# An antibody Fv against a helical PhoU domain-containing protein

A glutamate set between an aspartate and a leucine marks the helical surface considered here, where charged and nonpolar side chains lie close together. The target was a PhoU domain-containing protein from a marine sediment metagenome, and its sequence may represent a single domain.

Target sequence: MAGNTRGKLKEQFEGMHRNFEWITYHLQQSLELIKEHKPELSNAIKALHKGAQAMDELARNIYHEI

Starting Fv: VH: EVQLVESGGGLVQPGGSLRLSCAASGYTFSKAYHHWVRQAPGKGLEWVARVDAKSGDTSYNQKFKGRFTLSVDNSKNTAYLQMNSLRAEDTAVYYCARDLLGWWGQGTLVTVSS VL: DIQMTQSPSSLSASVGDRVTITCRSSQSVTFGGIINFLHWYQQKPGKAPKLLIYTASNLQSGVPSRFSGSGSGTDFTLTISSLQPEDFATYFCSQALDLPYTFGQGTKVEIK

Backbone model:
Amino acid sequence: MAGNTRGKLKEQFEGMHRNFEWITYHLQQSLELIKEHKPELSNAIKALHKGAQAMDELARNIYHEI
Amino acid sequence: EVQLVESGGGLVQPGGSLRLSCAASGYTFSKAYHHWVRQAPGKGLEWVARVDAKSGDTSYNQKFKGRFTLSVDNSKNTAYLQMNSLRAEDTAVYYCARDLLGWWGQGTLVTVSS
Amino acid sequence: DIQMTQSPSSLSASVGDRVTITCRSSQSVTFGGIINFLHWYQQKPGKAPKLLIYTASNLQSGVPSRFSGSGSGTDFTLTISSLQPEDFATYFCSQALDLPYTFGQGTKVEIK
Repeated sequence: MAGNTRGKLKEQFEGMHRNFEWITYHLQQSLELIKEHKPELSNAIKALHKGAQAMDELARNIYHEI
Repeated sequence: EVQLVESGGGLVQPGGSLRLSCAASGYTFSKAYHHWVRQAPGKGLEWVARVDAKSGDTSYNQKFKGRFTLSVDNSKNTAYLQMNSLRAEDTAVYYCARDLLGWWGQGTLVTVSS
Repeated sequence: DIQMTQSPSSLSASVGDRVTITCRSSQSVTFGGIINFLHWYQQKPGKAPKLLIYTASNLQSGVPSRFSGSGSGTDFTLTISSLQPEDFATYFCSQALDLPYTFGQGTKVEIK
């Protein structure tokens, strides 16, 4: 019987998307908190947020190609 | 096969409203990003908005904020673009697309004219 | 907004020619010095755009290997190694790093 490689890959990419959801949540919380603590770091946190969203969208494209 | 089918375009007067639909099939709709992109006749491409269908999180081109609203209905595998306060410069073919803009529908024409 | 500028705006070439199209962004579209959020599309008259290359250099499924992409940062190139009759189209680059996503003005490729 052939292995379930496609199913295992989909499972990994579903997990990646859940992790990106958590990363985005923490970045959004950090953006709120950093304004009151070290506002000069806001642009660095925004850059992380942009990168996370772009990577999540790429991962979802790969997911649908599996 | 992946299919995206836009509908709801047509002729509308300035100040009017239209709701565009994007019916999708061939993939898990709730696990994708969905976009609207428009192209005025003879012109280039302009990104309008996207939504994460799982979370409902949306992002808009600031140019359209307040006039256009993107939403999804996961039970119908459909994305919507509600367009209000339409202007002549909104005349374009409106495309829906999935993820990295790699899967596009055929487009629906919106004409805003007096 | 990140402006995307393509060169040339149009070109004419013969079947079999090597065709090169460039795309320059007003800001880096390379995340972390590694991932280029730069994509190339082909659009034929009356049709929706079709993704050719994602992340600067990766061929989309079903795209012929005569298409290739390269570059990083702000300067990117699409190459068609041997132009075919079906490659008559307008080609767009886009960036998908920073909102709003933006597109180049297009490069129209015509056969002599």

Heavy chain (HC) and light chain (LC) residues are numbered sequentially along each chain, and residues without a chain label belong to the target. All structures and binding outcomes were computed, not measured. The starting Fv, which could not be placed reliably on the target, served as the first lead.

## 1. LC L97I

With L97I in CDR-L3, predicted affinity decreased. Isoleucine moved the side-chain branch closer to the backbone without changing its size. Neither design had a dependable pose, so no contact explained the loss, and leucine stayed.

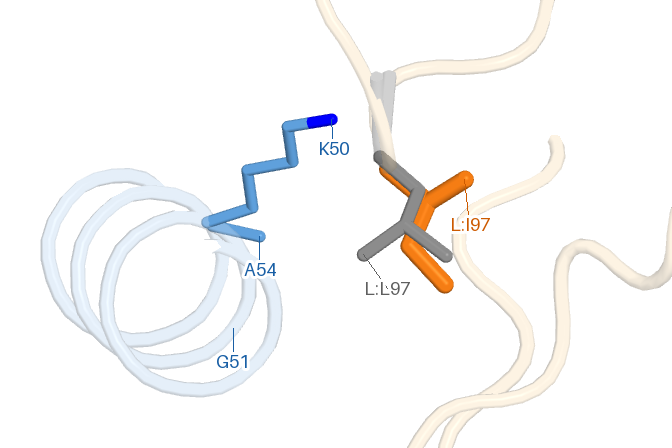
LC L97I near Lys50, Gly51 and Ala54, with the old side chain in gray, the new one in orange and target residues in blue. Throughout, dashed lines are the polar contacts of just the one model drawn; the text counts only contacts that most of the models share.

## 2. HC A32E

A32E, in CDR-H1, was flagged as probably indistinguishable from the current lead. A methyl group gave way to a longer, acidic side chain, but the binding geometry remained uncertain. The mutation was not kept.

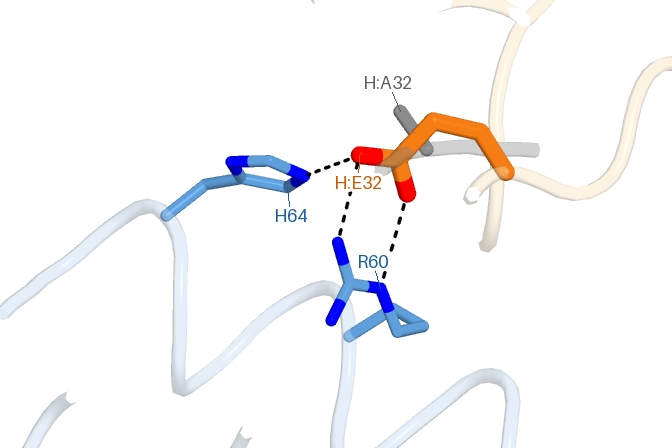
HC A32E with the target's Arg60 and His64.

## 3. HC K54R

The affinity of the CDR-H2 variant K54R was estimated to be close to that of the current lead. Arginine lay against Glu21 and formed a salt bridge with it, but also pressed against the like-charged Arg18. Attraction and repulsion may have offset each other, and lysine was retained.

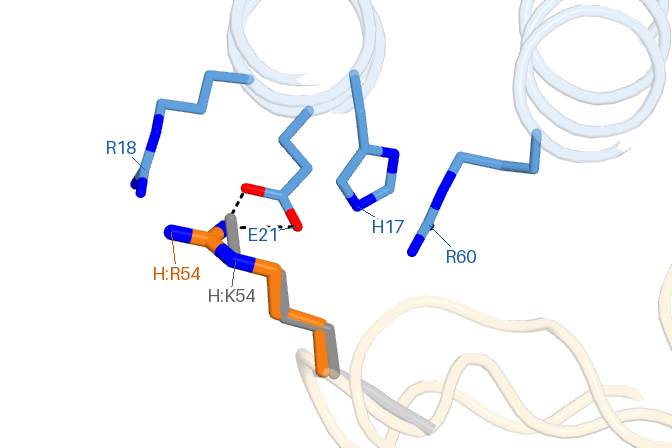
HC K54R with His17, Arg18, Glu21 and Arg60.

## 4. HC Y33W

Next to the current lead, the CDR-H1 variant Y33W was predicted to bind worse. Tryptophan enlarged the aromatic group and removed the hydroxyl. Without a reliable pose, neither change could be blamed, and the variant was dropped.

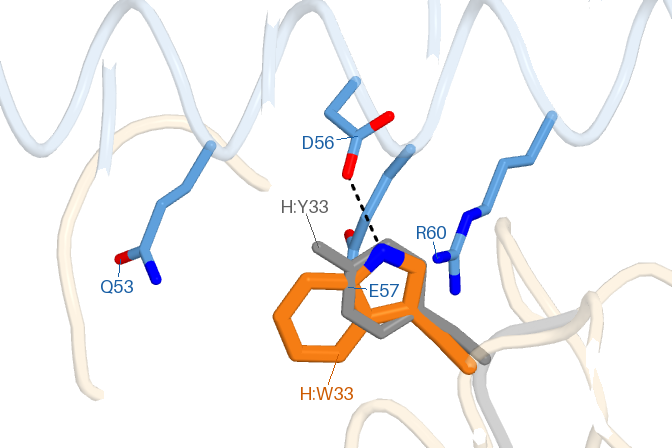
HC Y33W beside Gln53, Asp56, Glu57 and Arg60.

## 5. LC T55W

With T55W in CDR-L2, expected affinity fell. A bulky indole in place of a small threonine could have caused crowding, but the placement was too uncertain to show it. Threonine stayed.

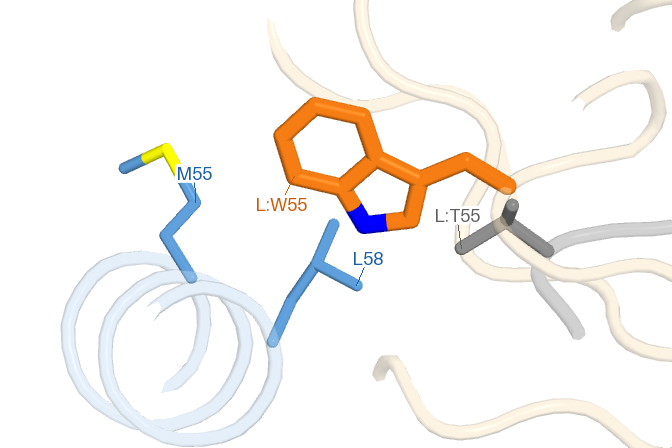
LC T55W with Met55 and Leu58 of the target.

## 6. HC K54S

K54S was modelled as about level with the current lead and was not adopted. Serine shortened this CDR-H2 side chain and removed its charge without settling the pose, suggesting that lysine contributed little in this background.

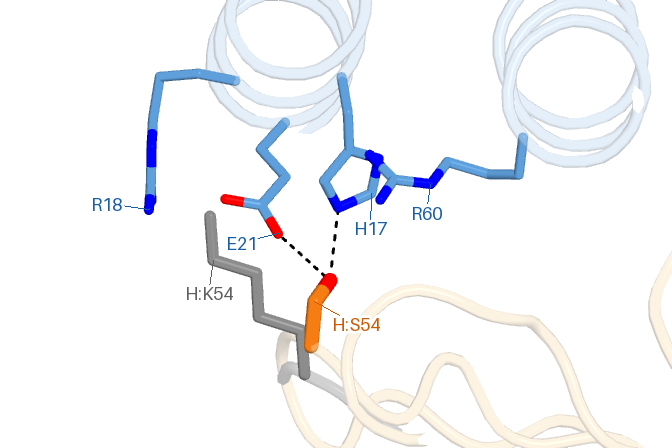
HC K54S near His17, Arg18, Glu21 and Arg60.

## 7. LC S61D

The affinity of S61D, in the CDR-L2 region, was estimated to be lower than that of the current lead. Aspartate added negative charge against a site rich in acidic residues, but no trustworthy contacts confirmed repulsion. Serine was kept.

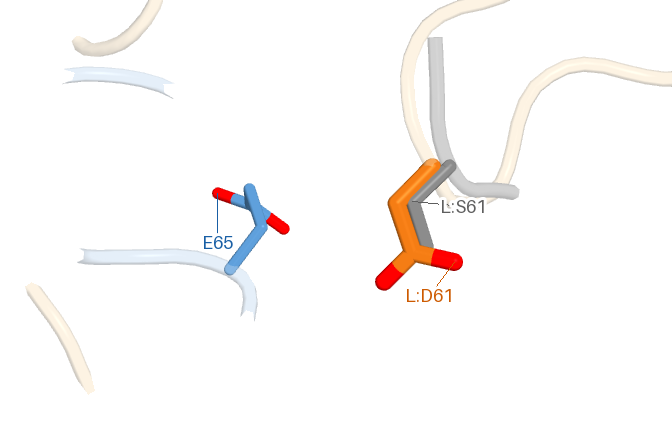
LC S61D with the target's Glu65.

## 8. HC Y33E

Compared with the current lead, Y33E was expected to bind less well and was discarded. It replaced the CDR-H1 ring with a flexible acid, and the pose stayed unresolved. Together with tryptophan, it hinted at a preference for tyrosine itself.

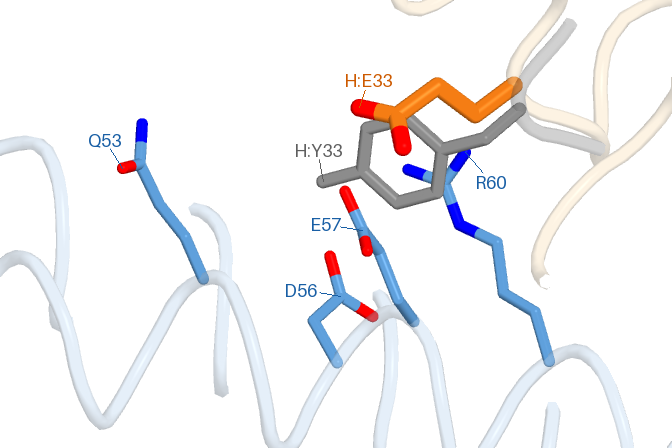
HC Y33E beside Gln53, Asp56, Glu57 and Arg60.

## 9. HC A32V

With A32V in CDR-H1, computed affinity decreased, so alanine remained. Since the longer glutamate had been tolerated, branching near the backbone was a likelier cause than size alone, though no reliable structure supported this.

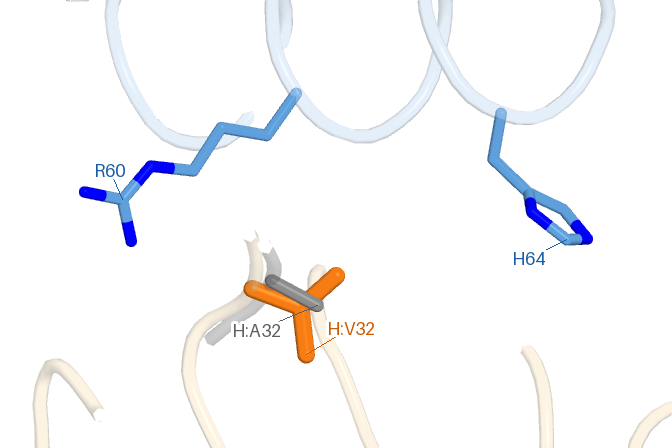
HC A32V with Arg60 and His64.

## 10. LC F37R

F37R, in CDR-L1, was predicted to be looser than the current lead. A nonpolar ring became a flexible cation, but neither design docked convincingly enough to explain the result. Phenylalanine stayed.

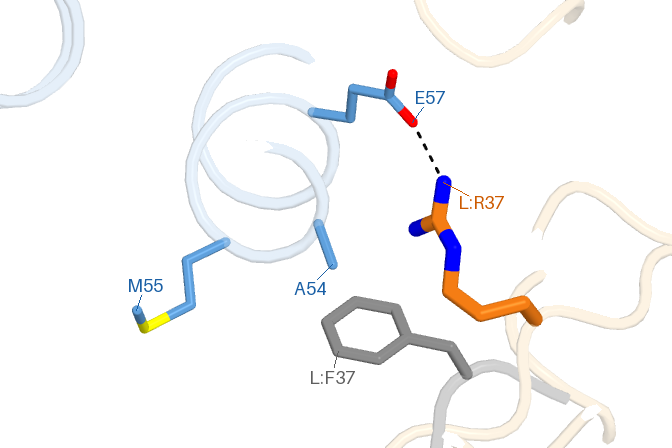
LC F37R near Ala54, Met55 and Glu57.

## 11. HC L100I

The affinity of the CDR-H3 variant L100I was estimated to be far higher than that of the current lead, which it replaced. The Fv now took a defined position, with HC Ile100 resting against Leu58 and Asn61.

Leucine and isoleucine are isomers, so the gain probably came from shape. Branching at the β-carbon restricts a side chain's conformations and may have improved its fit against the helix.

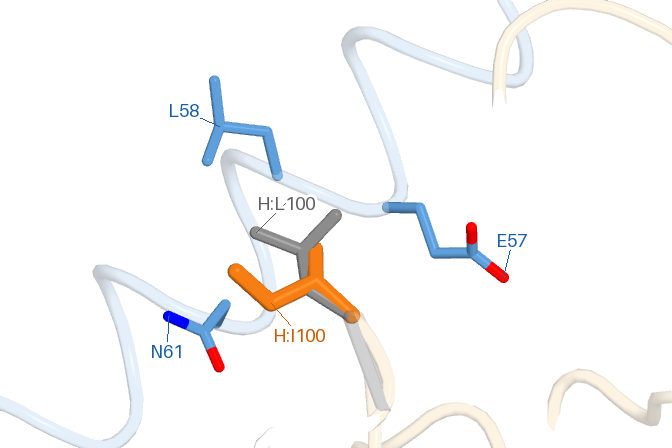
HC L100I with Glu57, Leu58 and Asn61.

## 12. HC D99S

Next to the current lead, the CDR-H3 variant D99S was predicted to bind about equally well. Aspartate had lain against Arg60 and Asn61 and hydrogen-bonded to His64, whereas serine only grazed Glu57 and Asn61. The HC Thr28 backbone also lost its hydrogen bond to His64, while HC Ala32 came into contact with that ring.

These hydrogen bonds therefore appeared dispensable, or the new contact compensated for them. The mutation was not carried forward.

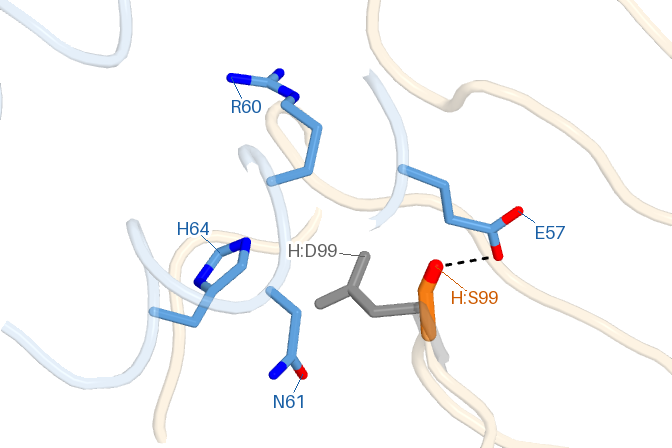
HC D99S among Glu57, Arg60, Asn61 and His64.

## 13. HC K54E

With K54E in CDR-H2, predicted affinity increased, and the variant became the current lead. Lysine had touched His17 and formed a salt bridge with Glu21; glutamate paired with Arg60 instead. The gain came even though HC Thr28 and HC Asp99 lost their hydrogen bonds to His64.

Partners of either charge were within reach, and Arg60 seemed the more useful. Consistent with this, neither arginine nor serine had helped, although both were tested before HC L100I.

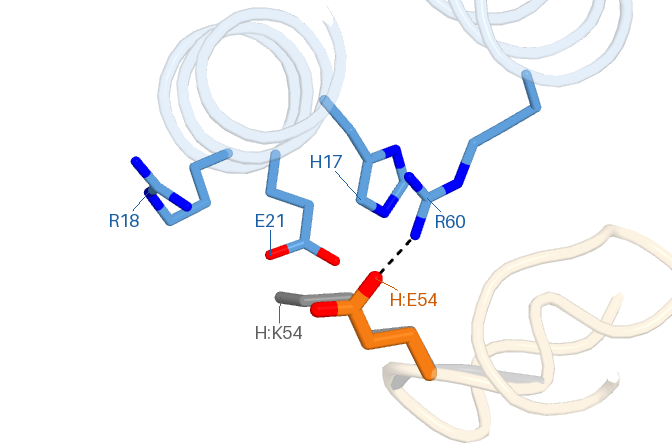
HC K54E with His17, Arg18, Glu21 and Arg60.

## 14. HC Y33L

Y33L, in CDR-H1, was flagged as probably far looser than the current lead and was rejected. Tyrosine had spread across Asp56, Glu57 and Arg60 and hydrogen-bonded to Asp56, while leucine reached only Glu57. Nearby HC Lys31 lost its salt bridge to Glu14, its contact with Arg60 and its backbone hydrogen bond to His64.

Tyrosine thus appeared to anchor the loop. A flat ring bearing a hydroxyl suited this charged patch, a combination that leucine, tryptophan and glutamate all lacked.

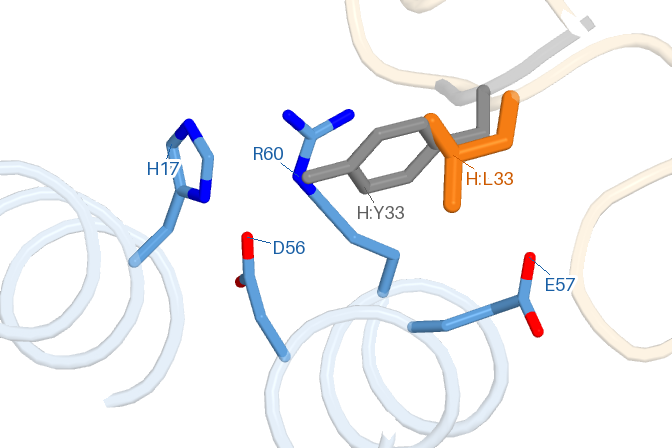
HC Y33L against His17, Asp56, Glu57 and Arg60.

## 15. HC I100H

The affinity of the CDR-H3 variant I100H was estimated to be lower than that of the current lead, so isoleucine stayed. Histidine kept the contacts with Leu58 and Asn61 but lost Glu57, and HC His35 lost its hydrogen bond to that same glutamate.

New hydrogen bonds from HC Arg50 to Gln53 and from HC Arg98 to Asn61 did not compensate. Given that leucine had also fared worse, the position seemed to need isoleucine's particular shape as well as a nonpolar surface.

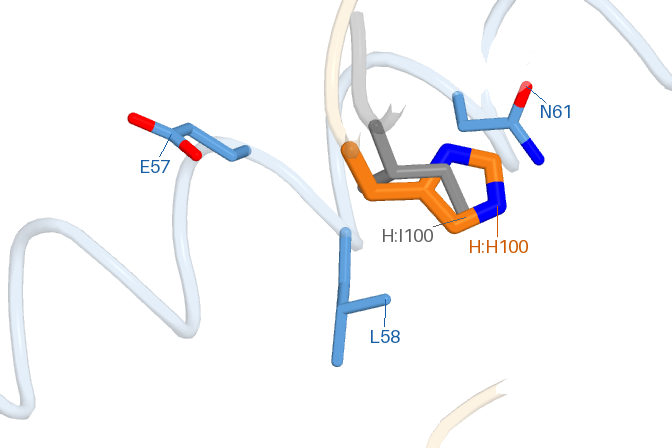
HC I100H with Glu57, Leu58 and Asn61.

## 16. HC Y27D

Relative to the current lead, the CDR-H1 variant Y27D was expected to bind far worse. Tyrosine had rested on His64, whereas aspartate made no persistent contact with the target. HC Arg98 also left His64, HC Lys31 left Arg60, and the hydrogen bond between HC His35 and Glu57 disappeared.

Such scattered losses suggested that the ring helped position the heavy chain. Tyrosine was retained.

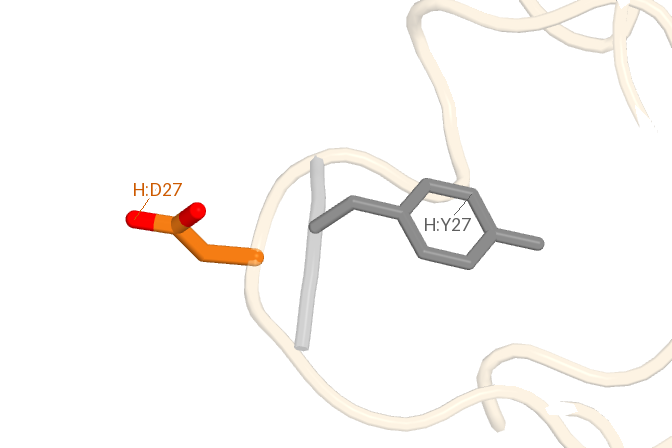
HC Y27D, with the old binder laid onto the new pose and no target residue close enough to be drawn.

## 17. LC Y101K

With Y101K in CDR-L3, computed affinity rose, making this variant the current lead. Tyrosine had leaned on Glu57 and hydrogen-bonded to it; lysine formed a salt bridge. HC Tyr33 gained contact with His17, while HC Lys31 lost its salt bridge to Glu14 and LC Tyr54 parted from Leu58.

A full positive charge probably complemented the carboxylate of Glu57 better than a neutral hydroxyl did.

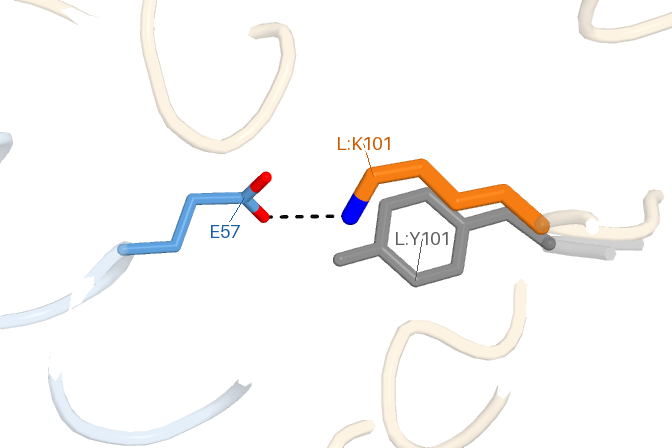
LC Y101K facing Glu57.

## 18. LC F37R

Retested in the current lead, the CDR-L1 mutation F37R was predicted to bind far more loosely and was rejected. Phenylalanine had covered Ala54, Met55 and Leu58, and with arginine the complex lost its defined pose.

That nonpolar patch offered little to offset the cost of burying a charge, which plausibly also explained the loss in trial 10.

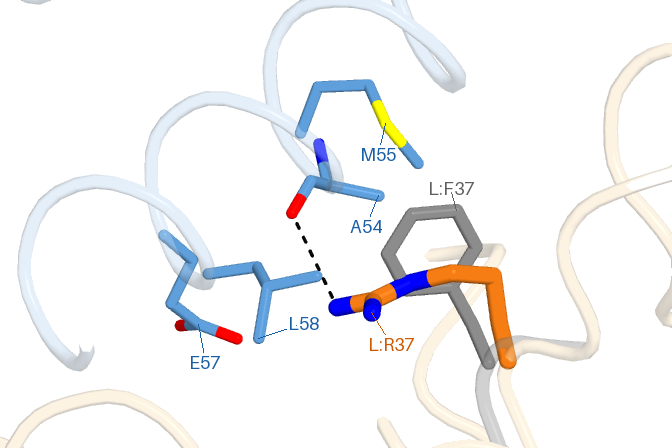
LC F37R with Ala54, Met55, Glu57 and Leu58.

## The resulting design and the target's preferences

The best design was the lead from trial 17, carrying HC L100I/K54E and LC Y101K. Its modelled interface was well defined, and its predicted binding far exceeded that of the starting Fv.

Final Fv: VH: EVQLVESGGGLVQPGGSLRLSCAASGYTFSKAYHHWVRQAPGKGLEWVARVDAESGDTSYNQKFKGRFTLSVDNSKNTAYLQMNSLRAEDTAVYYCARDILGWWGQGTLVTVSS VL: DIQMTQSPSSLSASVGDRVTITCRSSQSVTFGGIINFLHWYQQKPGKAPKLLIYTASNLQSGVPSRFSGSGSGTDFTLTISSLQPEDFATYFCSQALDLPKTFGQGTKVEIK

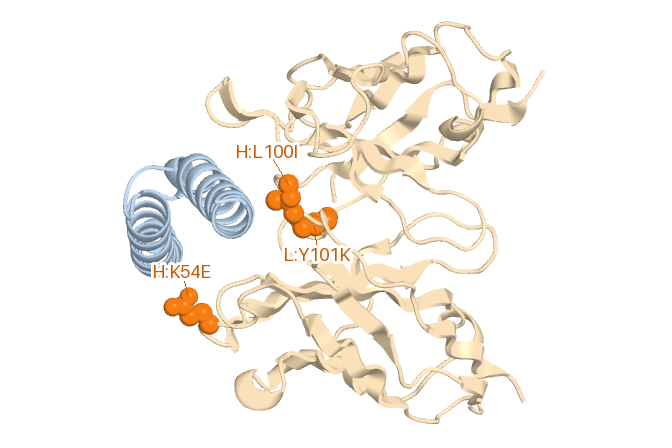
The final complex, with the target in pale blue, the binder in pale orange and the side chains that differ from the start as orange spheres.

The predictions favored nonpolar side chains along the patch formed by Ala54, Met55 and Leu58. Isoleucine at HC 100 and phenylalanine at LC 37 carried this region, with LC Phe31, LC Ile35 and LC Thr55 alongside. They also favored tyrosine at HC 33, across Asp56, Glu57 and Arg60, and at HC 27, against His64.

Among charges, the models preferred lysine at LC 101, which joined HC Arg50 and HC His35 around Glu57, and glutamate at HC 54, facing Arg60. LC Asp98 paired with Lys50, although that position was never varied.

The changes to avoid, by these predictions, were a charge on the nonpolar patch, loss of either HC tyrosine, and leucine or histidine at HC 100. Valine at HC 32, tryptophan at LC 55, aspartate at LC 61 and isoleucine at LC 97 were also disfavored, but were tested only while the pose was uncertain.